# Substitutions in a minibinder against a bacterial RraB domain protein

The starting design was a 94-residue minibinder that sat with one strand and two helices against its target, a bacterial regulator of ribonuclease activity B (RraB) domain-containing protein. All structures were computed, and every change in binding reflects a model's assessment of the interface rather than a measurement.

Target sequence: METNKASIDATYSQMQQDGWDTSSPLQWGFFFIAKAEEDLMGIYSELVDHDYVVQNVHQDDEGDWTLFVSKTEVLAADKLARRCSAFNELAEAYGAFFDGWDVERLQADEAEQVH

Starting binder sequence: RRRENEYVILSDGRIRVAPALPDDADEHFAQLADRAERAIERGDLDNALYLIEFFGKNIERARRDFGVDPERIARYLRRLAEVYARYLEAAARQ

Structure prediction before any mutation:
């Protein structure tokens, strides 16, 4: 059964140890993989209604189509776990595969403005 | 070297974080296997074969790029072989 909550908890602990404020807005990224672009178009269609931004759609060197979407929000670990579960179901509905998530801090824009 | 690939500290001080593959690998491959088996059960053999091929590619990435230990790699390969056998049985009935 699904065990991604424990992995997410460990990652949040490491992020906090590394100085991340996990209770603040962060840029969360989510990745979907499919054998054809049209499978990803269905996923994109559903996600645009929920304020997701498409960062990239491309075919990689091994022929897999990749969709990278993002949303800036506050996500607690349990909410991220539920999001991943929902994305697994969404991907299956379109014959795609949910290939995980990443996260990025927003502080770079403020630092760049100073420089 | 696995940790280095999951934490990217960019020259401008930005940090990108992704879940550690060794900690997520069991779940990742269990999901791939379950998805492929459901596709086989539905008779969607094109999607099942794609997922089986993707499974094999990701096992090699886990071994080569993330240094996942050989015992875990062997478990994933065994699981893949089981799923592929089911695929072949289903394909033979068509």
């Amino acid at each position: 059964m699904e065990t991604n909550k424990a992995s997410i908890d460990a990652t949040y602990s490491q992020m906090q140890q590394d100085g991340w404020d996990t209770s603040s807005p962060l840029q969360w990224g989510f990745f979907f993989i499919a054998k054809a672009e049209e499978d990803l178009m269905g996923i994109y269609s559903e996600l645009v209604d929920h304020d997701y931004v498409v960062q990239n759609v491309h075919q990689d060197d091994e022929g897999d189509w990749t969709l990278f979407v993002s949303k800036t929000e506050v996500l607690a670990a349990d909410k991220l776990a539920r999001r991943c579960s929902a994305f697994n179901e969404l991907a299956e509905a379109y014959g795609a595969f949910f290939d995980g998530w990443d996260v990025e801090r927003l502080q770079a824009d403020e630092a760049e403005q100073v420089h | 070297r696995r940790r280095e690939n999951e934490y990217v500290i960019l020259s401008d001080g930005r940090i990108r974080v992704a879940p550690a593959l060794p900690d997520d690998a069991d779940e990742h491959f269990a999901q791939l296997a379950d998805r492929a088996e459901r596709a086989i059960e539905r008779g969607d053999l094109d999607n099942a074969l794609y997922l089986i091929e993707f499974f094999g590619k990701n096992i090699e990435r886990a071994r080569r790029d993330f240094g996942v230990d050989p015992e875990r790699i062997a478990r994933y390969l065994r699981r893949l072989a089981e799923v592929y056998a089911r695929y072949l049985e289903a394909a033979a009935r068509q």

The binder's second strand made a backbone hydrogen bond to target Val103 and rested against target Trp20. Its first two helices gathered around target Phe97, flanked by salt bridges to target Glu62, Asp64 and Glu92. Each trial modified the best binder so far, called the working design. Residues below belong to the binder unless assigned to the target.

## 1. Asp24Leu

Loop residue Asp24 hydrogen-bonded to target Ser7. Following Asp24Leu, the complex showed improved predicted binding, and the substitution was kept. Leucine only grazed target Ser7, while Pro19 moved from target Trp101 to target Met1 and Asp99, so the benefit may have come from resettling the loop.

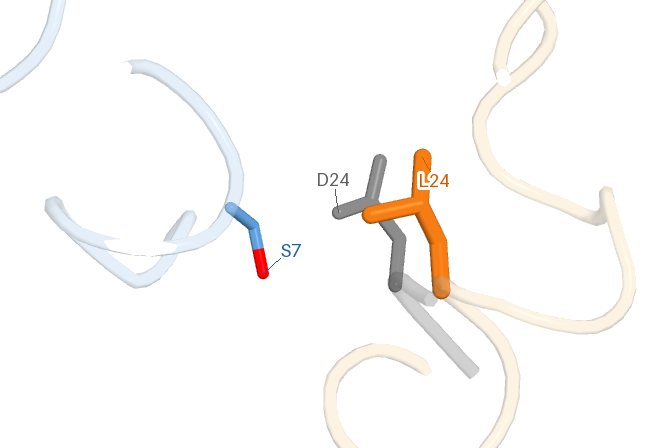
Asp24Leu beside target Ser7, with the old side chain gray, the new one orange and target residues blue. The close-ups each come from a single predicted structure, whose polar contacts are dashed; the text follows the consensus of the predictions, so the two can differ.

## 2. Leu32Glu

Leu32, in the first helix, lay against target Phe97. Leu32Glu was expected to lower affinity sharply and was discarded. The variant could not be placed reliably on the target, plausibly because burying a charge beside an aromatic ring is costly.

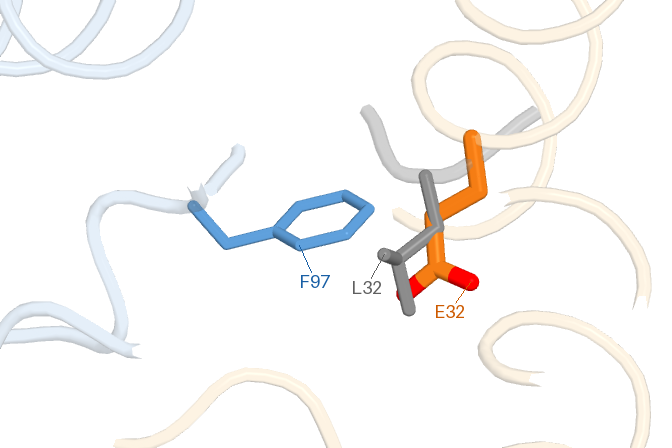
Leu32Glu beside target Phe97.

## 3. Leu24Phe and Arg35Asn

Leu24 grazed target Ser7, while Arg35, in the first helix, formed a salt bridge with target Glu92 and bonded to the backbone of target Ala96. The variant's predicted affinity increased greatly, and it became the working design. Phe24 remained peripheral, Asn35 contacted target Glu92 and Phe97, and a shift of the binder brought Asn5 against target Thr11 and Gln14. Neither substitution could be credited alone.

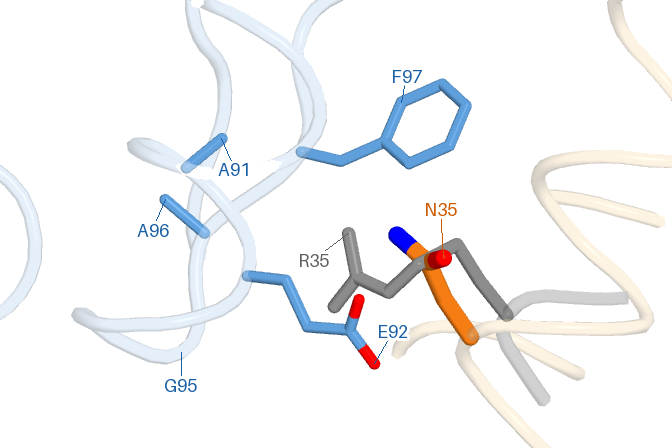
Arg35Asn with target Glu92, Ala96 and Phe97.

## 4. Leu51Thr

Leu51, in the second helix, touched target Phe97. Introducing Leu51Thr markedly lowered modelled affinity, so leucine stayed. Threonine still reached the ring, but His28 lost contact with it. The smaller, more polar side chain may have supported the surrounding packing less well in this background.

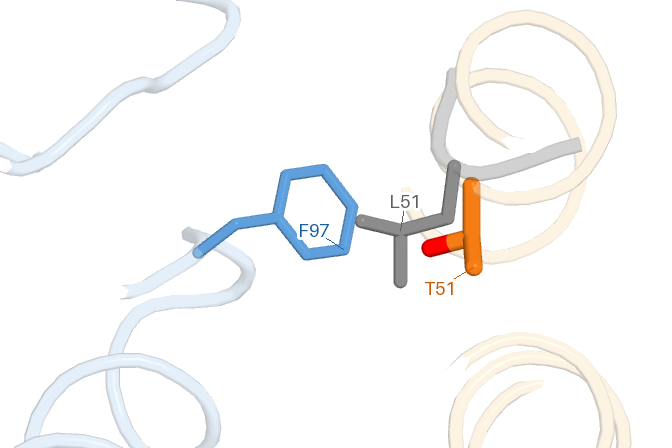
Leu51Thr beside target Phe97.

## 5. Asp23Ser

Loop residue Asp23 scarcely reached target Ser7. Asp23Ser was predicted to make the binder more potent and was carried forward. Residue 23 gained a backbone-mediated hydrogen bond with target Ser7, and Glu6 and Tyr7 took over from Asn5 along that target helix. A small, neutral residue probably let the loop sit closer.

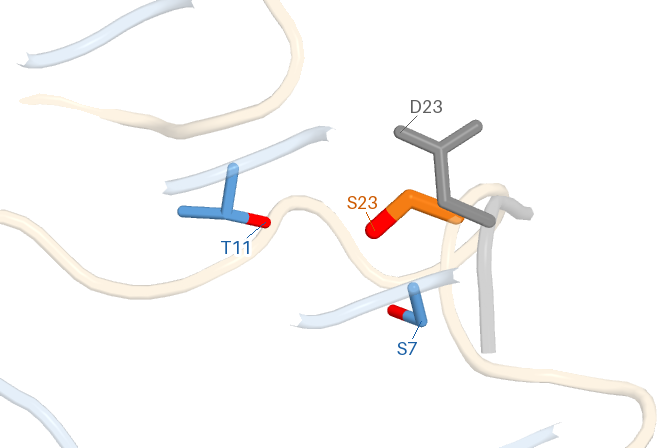
Asp23Ser with target Ser7 and Thr11.

## 6. Asn47Gln

Asn47, in the second helix, rested on target Gly95. Following Asn47Gln, computed binding was severely impaired, and the variant was dropped. Glutamine added hydrogen bonds to target Lys35 and the backbone of target Gly95, but the binder moved, drawing Leu10 and Ala18 off target Asp102. Accommodating the longer side chain may have cost more than its bonds returned.

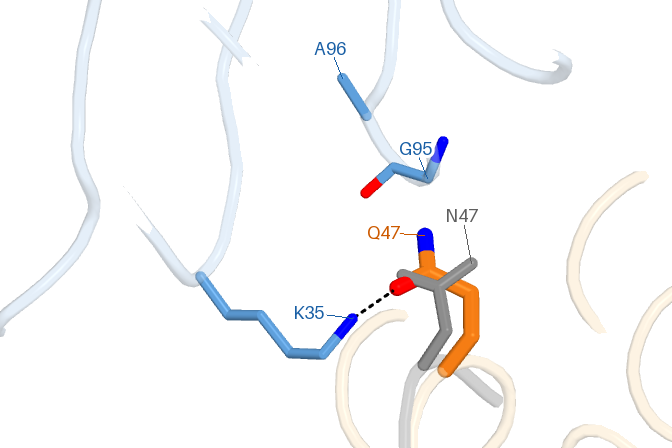
Asn47Gln with target Lys35, Gly95 and Ala96.

## 7. Leu51Thr

Leu51, still against target Phe97, was replaced again, now with Ser23 present. The substitution was expected to lower affinity substantially and was not kept. Threonine retained the contact, but Leu10 and Ala18 left target Asp102, again suggesting an indirect effect on the fit.

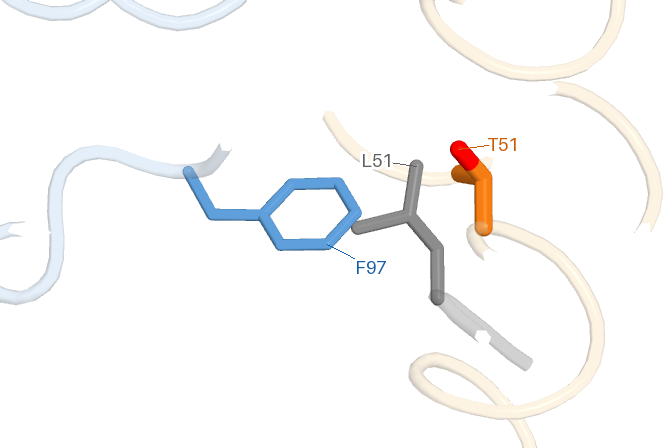
Leu51Thr next to target Phe97.

## 8. Pro19Asp, Arg38Lys and Arg61Lys

Loop residue Pro19 lay on target Trp101, while helical Arg38 and Arg61 paired with target Glu92 and Glu62, respectively. Predicted affinity fell far below that of the working design, which was retained. Both lysines preserved the salt bridges, but Asp19 found no stable partner and the binder shifted. Losing the rigid, nonpolar proline was a plausible cause, although it was not tested separately.

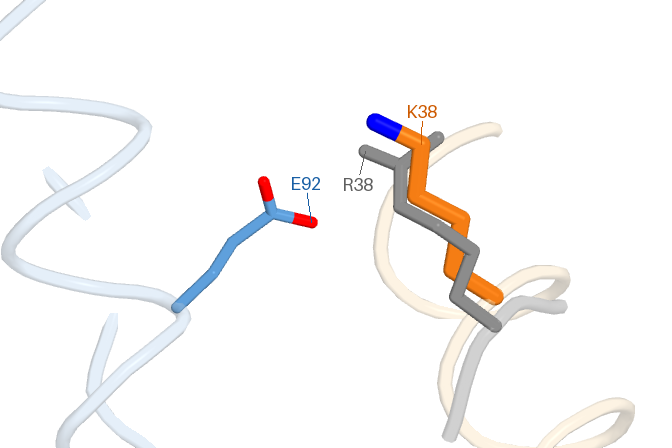
Arg38Lys beside target Glu92.

## 9. Ile15Pro

Ile15, in the second strand, leaned on target Trp20. Introducing Ile15Pro greatly reduced computed affinity, and isoleucine stayed. Proline gave up that contact and merely brushed target Glu104. Lacking an amide hydrogen, it probably also suited the strand poorly.

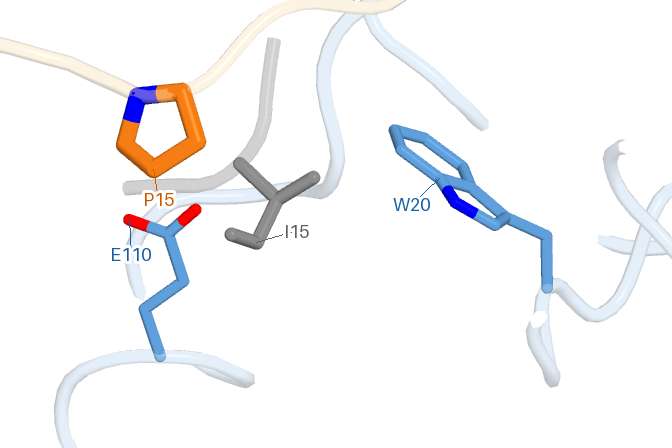
Ile15Pro with target Trp20 and Glu110.

## 10. Arg16Pro

Strand residue Arg16 formed a salt bridge with target Asp102 and touched target Glu104. Arg16Pro was predicted to leave the binder far less potent and was rejected. No dependable bound arrangement emerged. Proline removed a complementary charge and may also have distorted the strand.

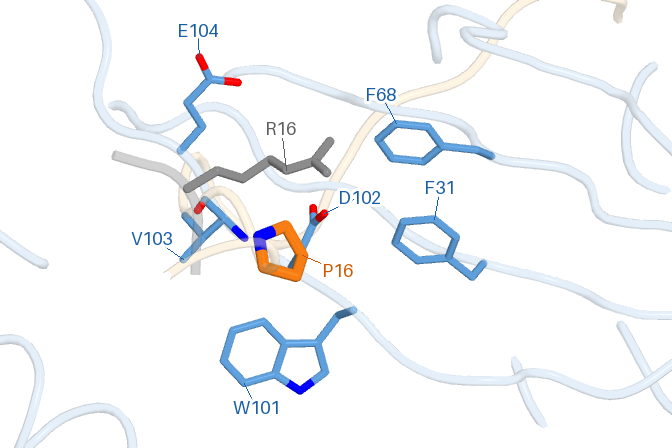
Arg16Pro laid onto the earlier design's pose, with target Phe31, Trp101, Asp102 and Glu104.

## 11. Ala18Tyr, Asn35Arg and Leu51Thr

Loop residue Ala18 touched target Asp102, Asn35 touched target Glu92 and Phe97, and Leu51 met the same ring. Following these substitutions, the complex showed improved predicted binding, and all three were kept.

Tyr18 only skimmed target Met1 and Asp99, Arg35 regained its bond to the backbone of target Ala96, and Thr51 stayed on target Phe97. The binder repositioned, with Arg14 taking over the salt bridge to target Asp102 and Tyr7 bonding to the backbone of target Gln14 and Met15. This arrangement may have accommodated a threonine that had twice been unfavorable alone.

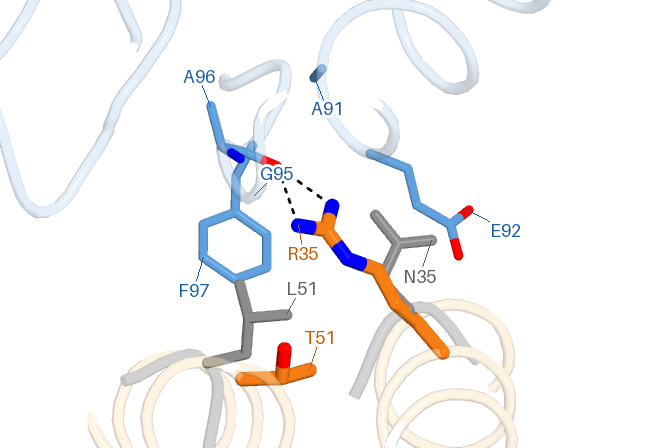
Asn35Arg and Leu51Thr with target Glu92, Ala96 and Phe97.

## 12. Arg14Asp and Arg16Tyr

Strand residues Arg14 and Arg16 formed salt bridges with target Asp102 and Asp99, respectively. The variant's modelled affinity decreased steeply, and both arginines stayed. Asp14 had no lasting contact, while Tyr16 met target Arg105 and Gln107 in a displaced pose. Together, the substitutions probably spoiled the charge match with this acidic stretch.

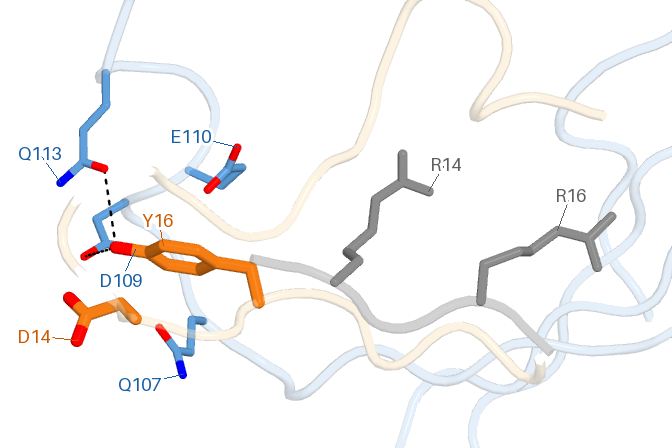
Arg14Asp and Arg16Tyr, with the old binder laid onto the new pose, near target Gln107, Asp109, Glu110 and Gln113.

## 13. Arg35Gln

Arg35 contacted target Glu92 and Phe97 and bonded to the backbone of target Ala96. Arg35Gln was expected to leave affinity essentially intact and was not adopted. Glutamine reproduced these interactions, suggesting that positive charge was dispensable here.

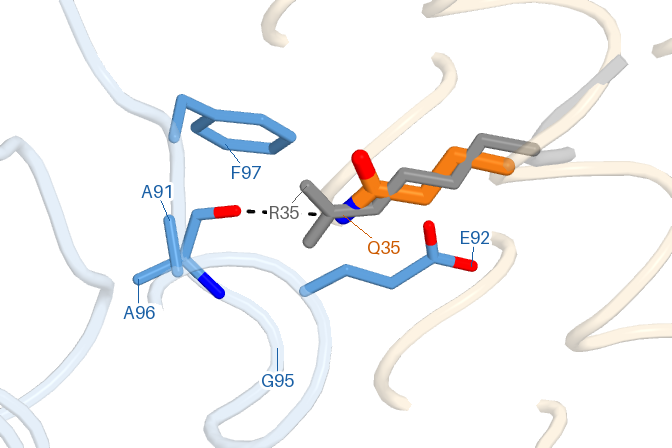
Arg35Gln with target Glu92, Ala96 and Phe97.

## 14. Leu32Phe

Leu32 still lay against target Phe97. Introducing Leu32Phe strongly lowered predicted affinity, so leucine remained. Phenylalanine reached the same ring, but the binder shifted, and Arg16 and Pro19 lost target Asp99. Taken with Leu32Glu, this suggested a site needing a nonpolar residue of moderate size.

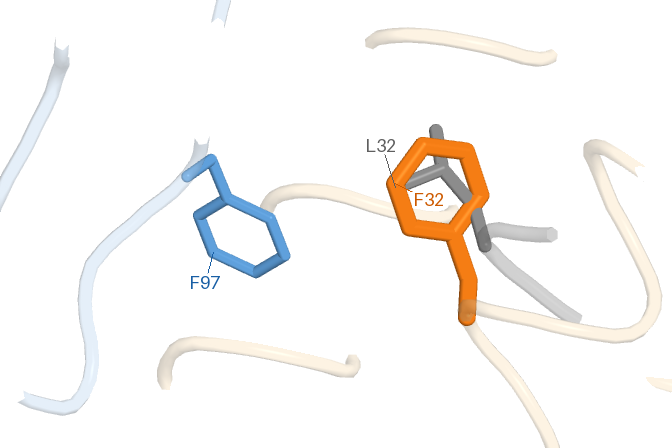
Leu32Phe beside target Phe97.

## 15. Ile15Leu and Tyr18Met

Ile15 touched target Trp20 and Val103, pairing backbones with the latter, while Tyr18 skimmed target Met1 and Asp99. The substitutions were predicted to render the binder much less potent and were discarded. In an altered pose, Leu15 kept target Trp20 but lost target Val103, and Met18 had no consistent partner. Isoleucine's β-branching may have steadied the strand, though the two effects could not be separated.

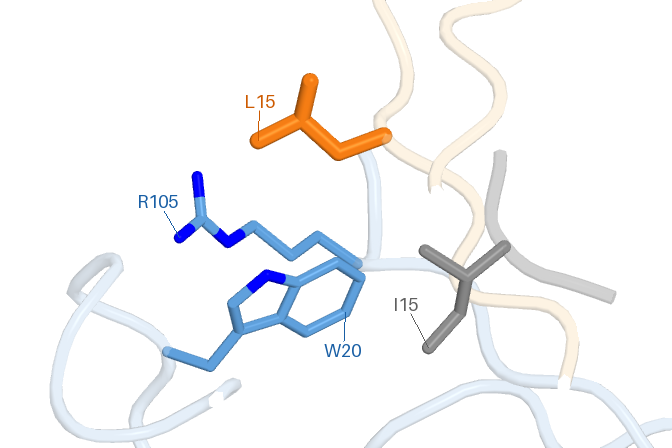
Ile15Leu, with the old binder laid onto the new pose, near target Trp20 and Arg105.

## 16. Arg35Asn

Arg35, which spanned target Glu92, Ala96 and Phe97, was changed to asparagine on its own. Afterward, computed binding was about unchanged, and arginine stayed. Asn35 touched only target Glu92, implying a tolerant position and hinting that the gains in trials 3 and 11 depended on the accompanying substitutions.

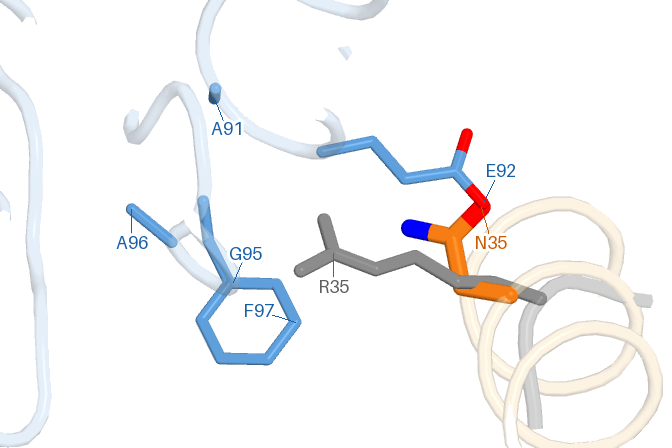
Arg35Asn near target Glu92, Ala96 and Phe97.

## 17. Tyr50Asn

Tyr50, in the second helix, lay across target Ala34, Lys35 and Phe97 and hydrogen-bonded to target Asp64. Tyr50Asn was expected to leave affinity roughly intact and was not carried forward. Asparagine still touched target Lys35 and Phe97. Its new bond to the backbone of target Gly95, with a salt bridge from Glu53 to target Lys35, may have compensated for the missing ring.

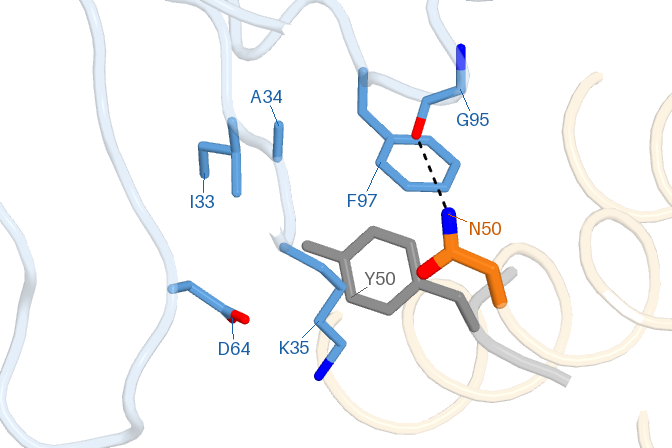
Tyr50Asn with target Ala34, Lys35, Asp64, Gly95 and Phe97.

## The final design and the target's preferences

The best design came from trial 11 and was predicted to bind far better than the start, from which it differed by Ala18Tyr, Asp23Ser, Asp24Phe and Leu51Thr.

Final binder sequence: RRRENEYVILSDGRIRVYPALPSFADEHFAQLADRAERAIERGDLDNALYTIEFFGKNIERARRDFGVDPERIARYLRRLAEVYARYLEAAARQ

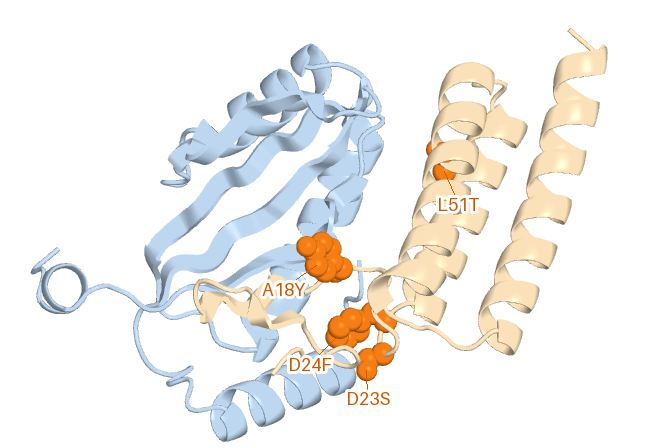
The final complex, with the target pale blue, the binder pale orange and side chains that differ from the start as orange spheres.

The predictions favored a binder strand paired with target Trp101 and Val103, carrying Ile15 against target Trp20 and arginines at 14 and 16 opposite target Asp102 and Asp99. They also favored enclosing target Phe97 with Leu32, Phe54 and residue 51, where threonine was accepted only alongside other substitutions. The preferred loop retained Pro19 and had uncharged residues at 23 and 24, while positions 35 and 50 tolerated neutral amides.

The predictions argued against proline in the strand, removal of its positive charges, an acidic or bulkier residue at 32, and lengthening Asn47 to glutamine. Keeping or adding a local contact was often insufficient when the binder lost its fit elsewhere.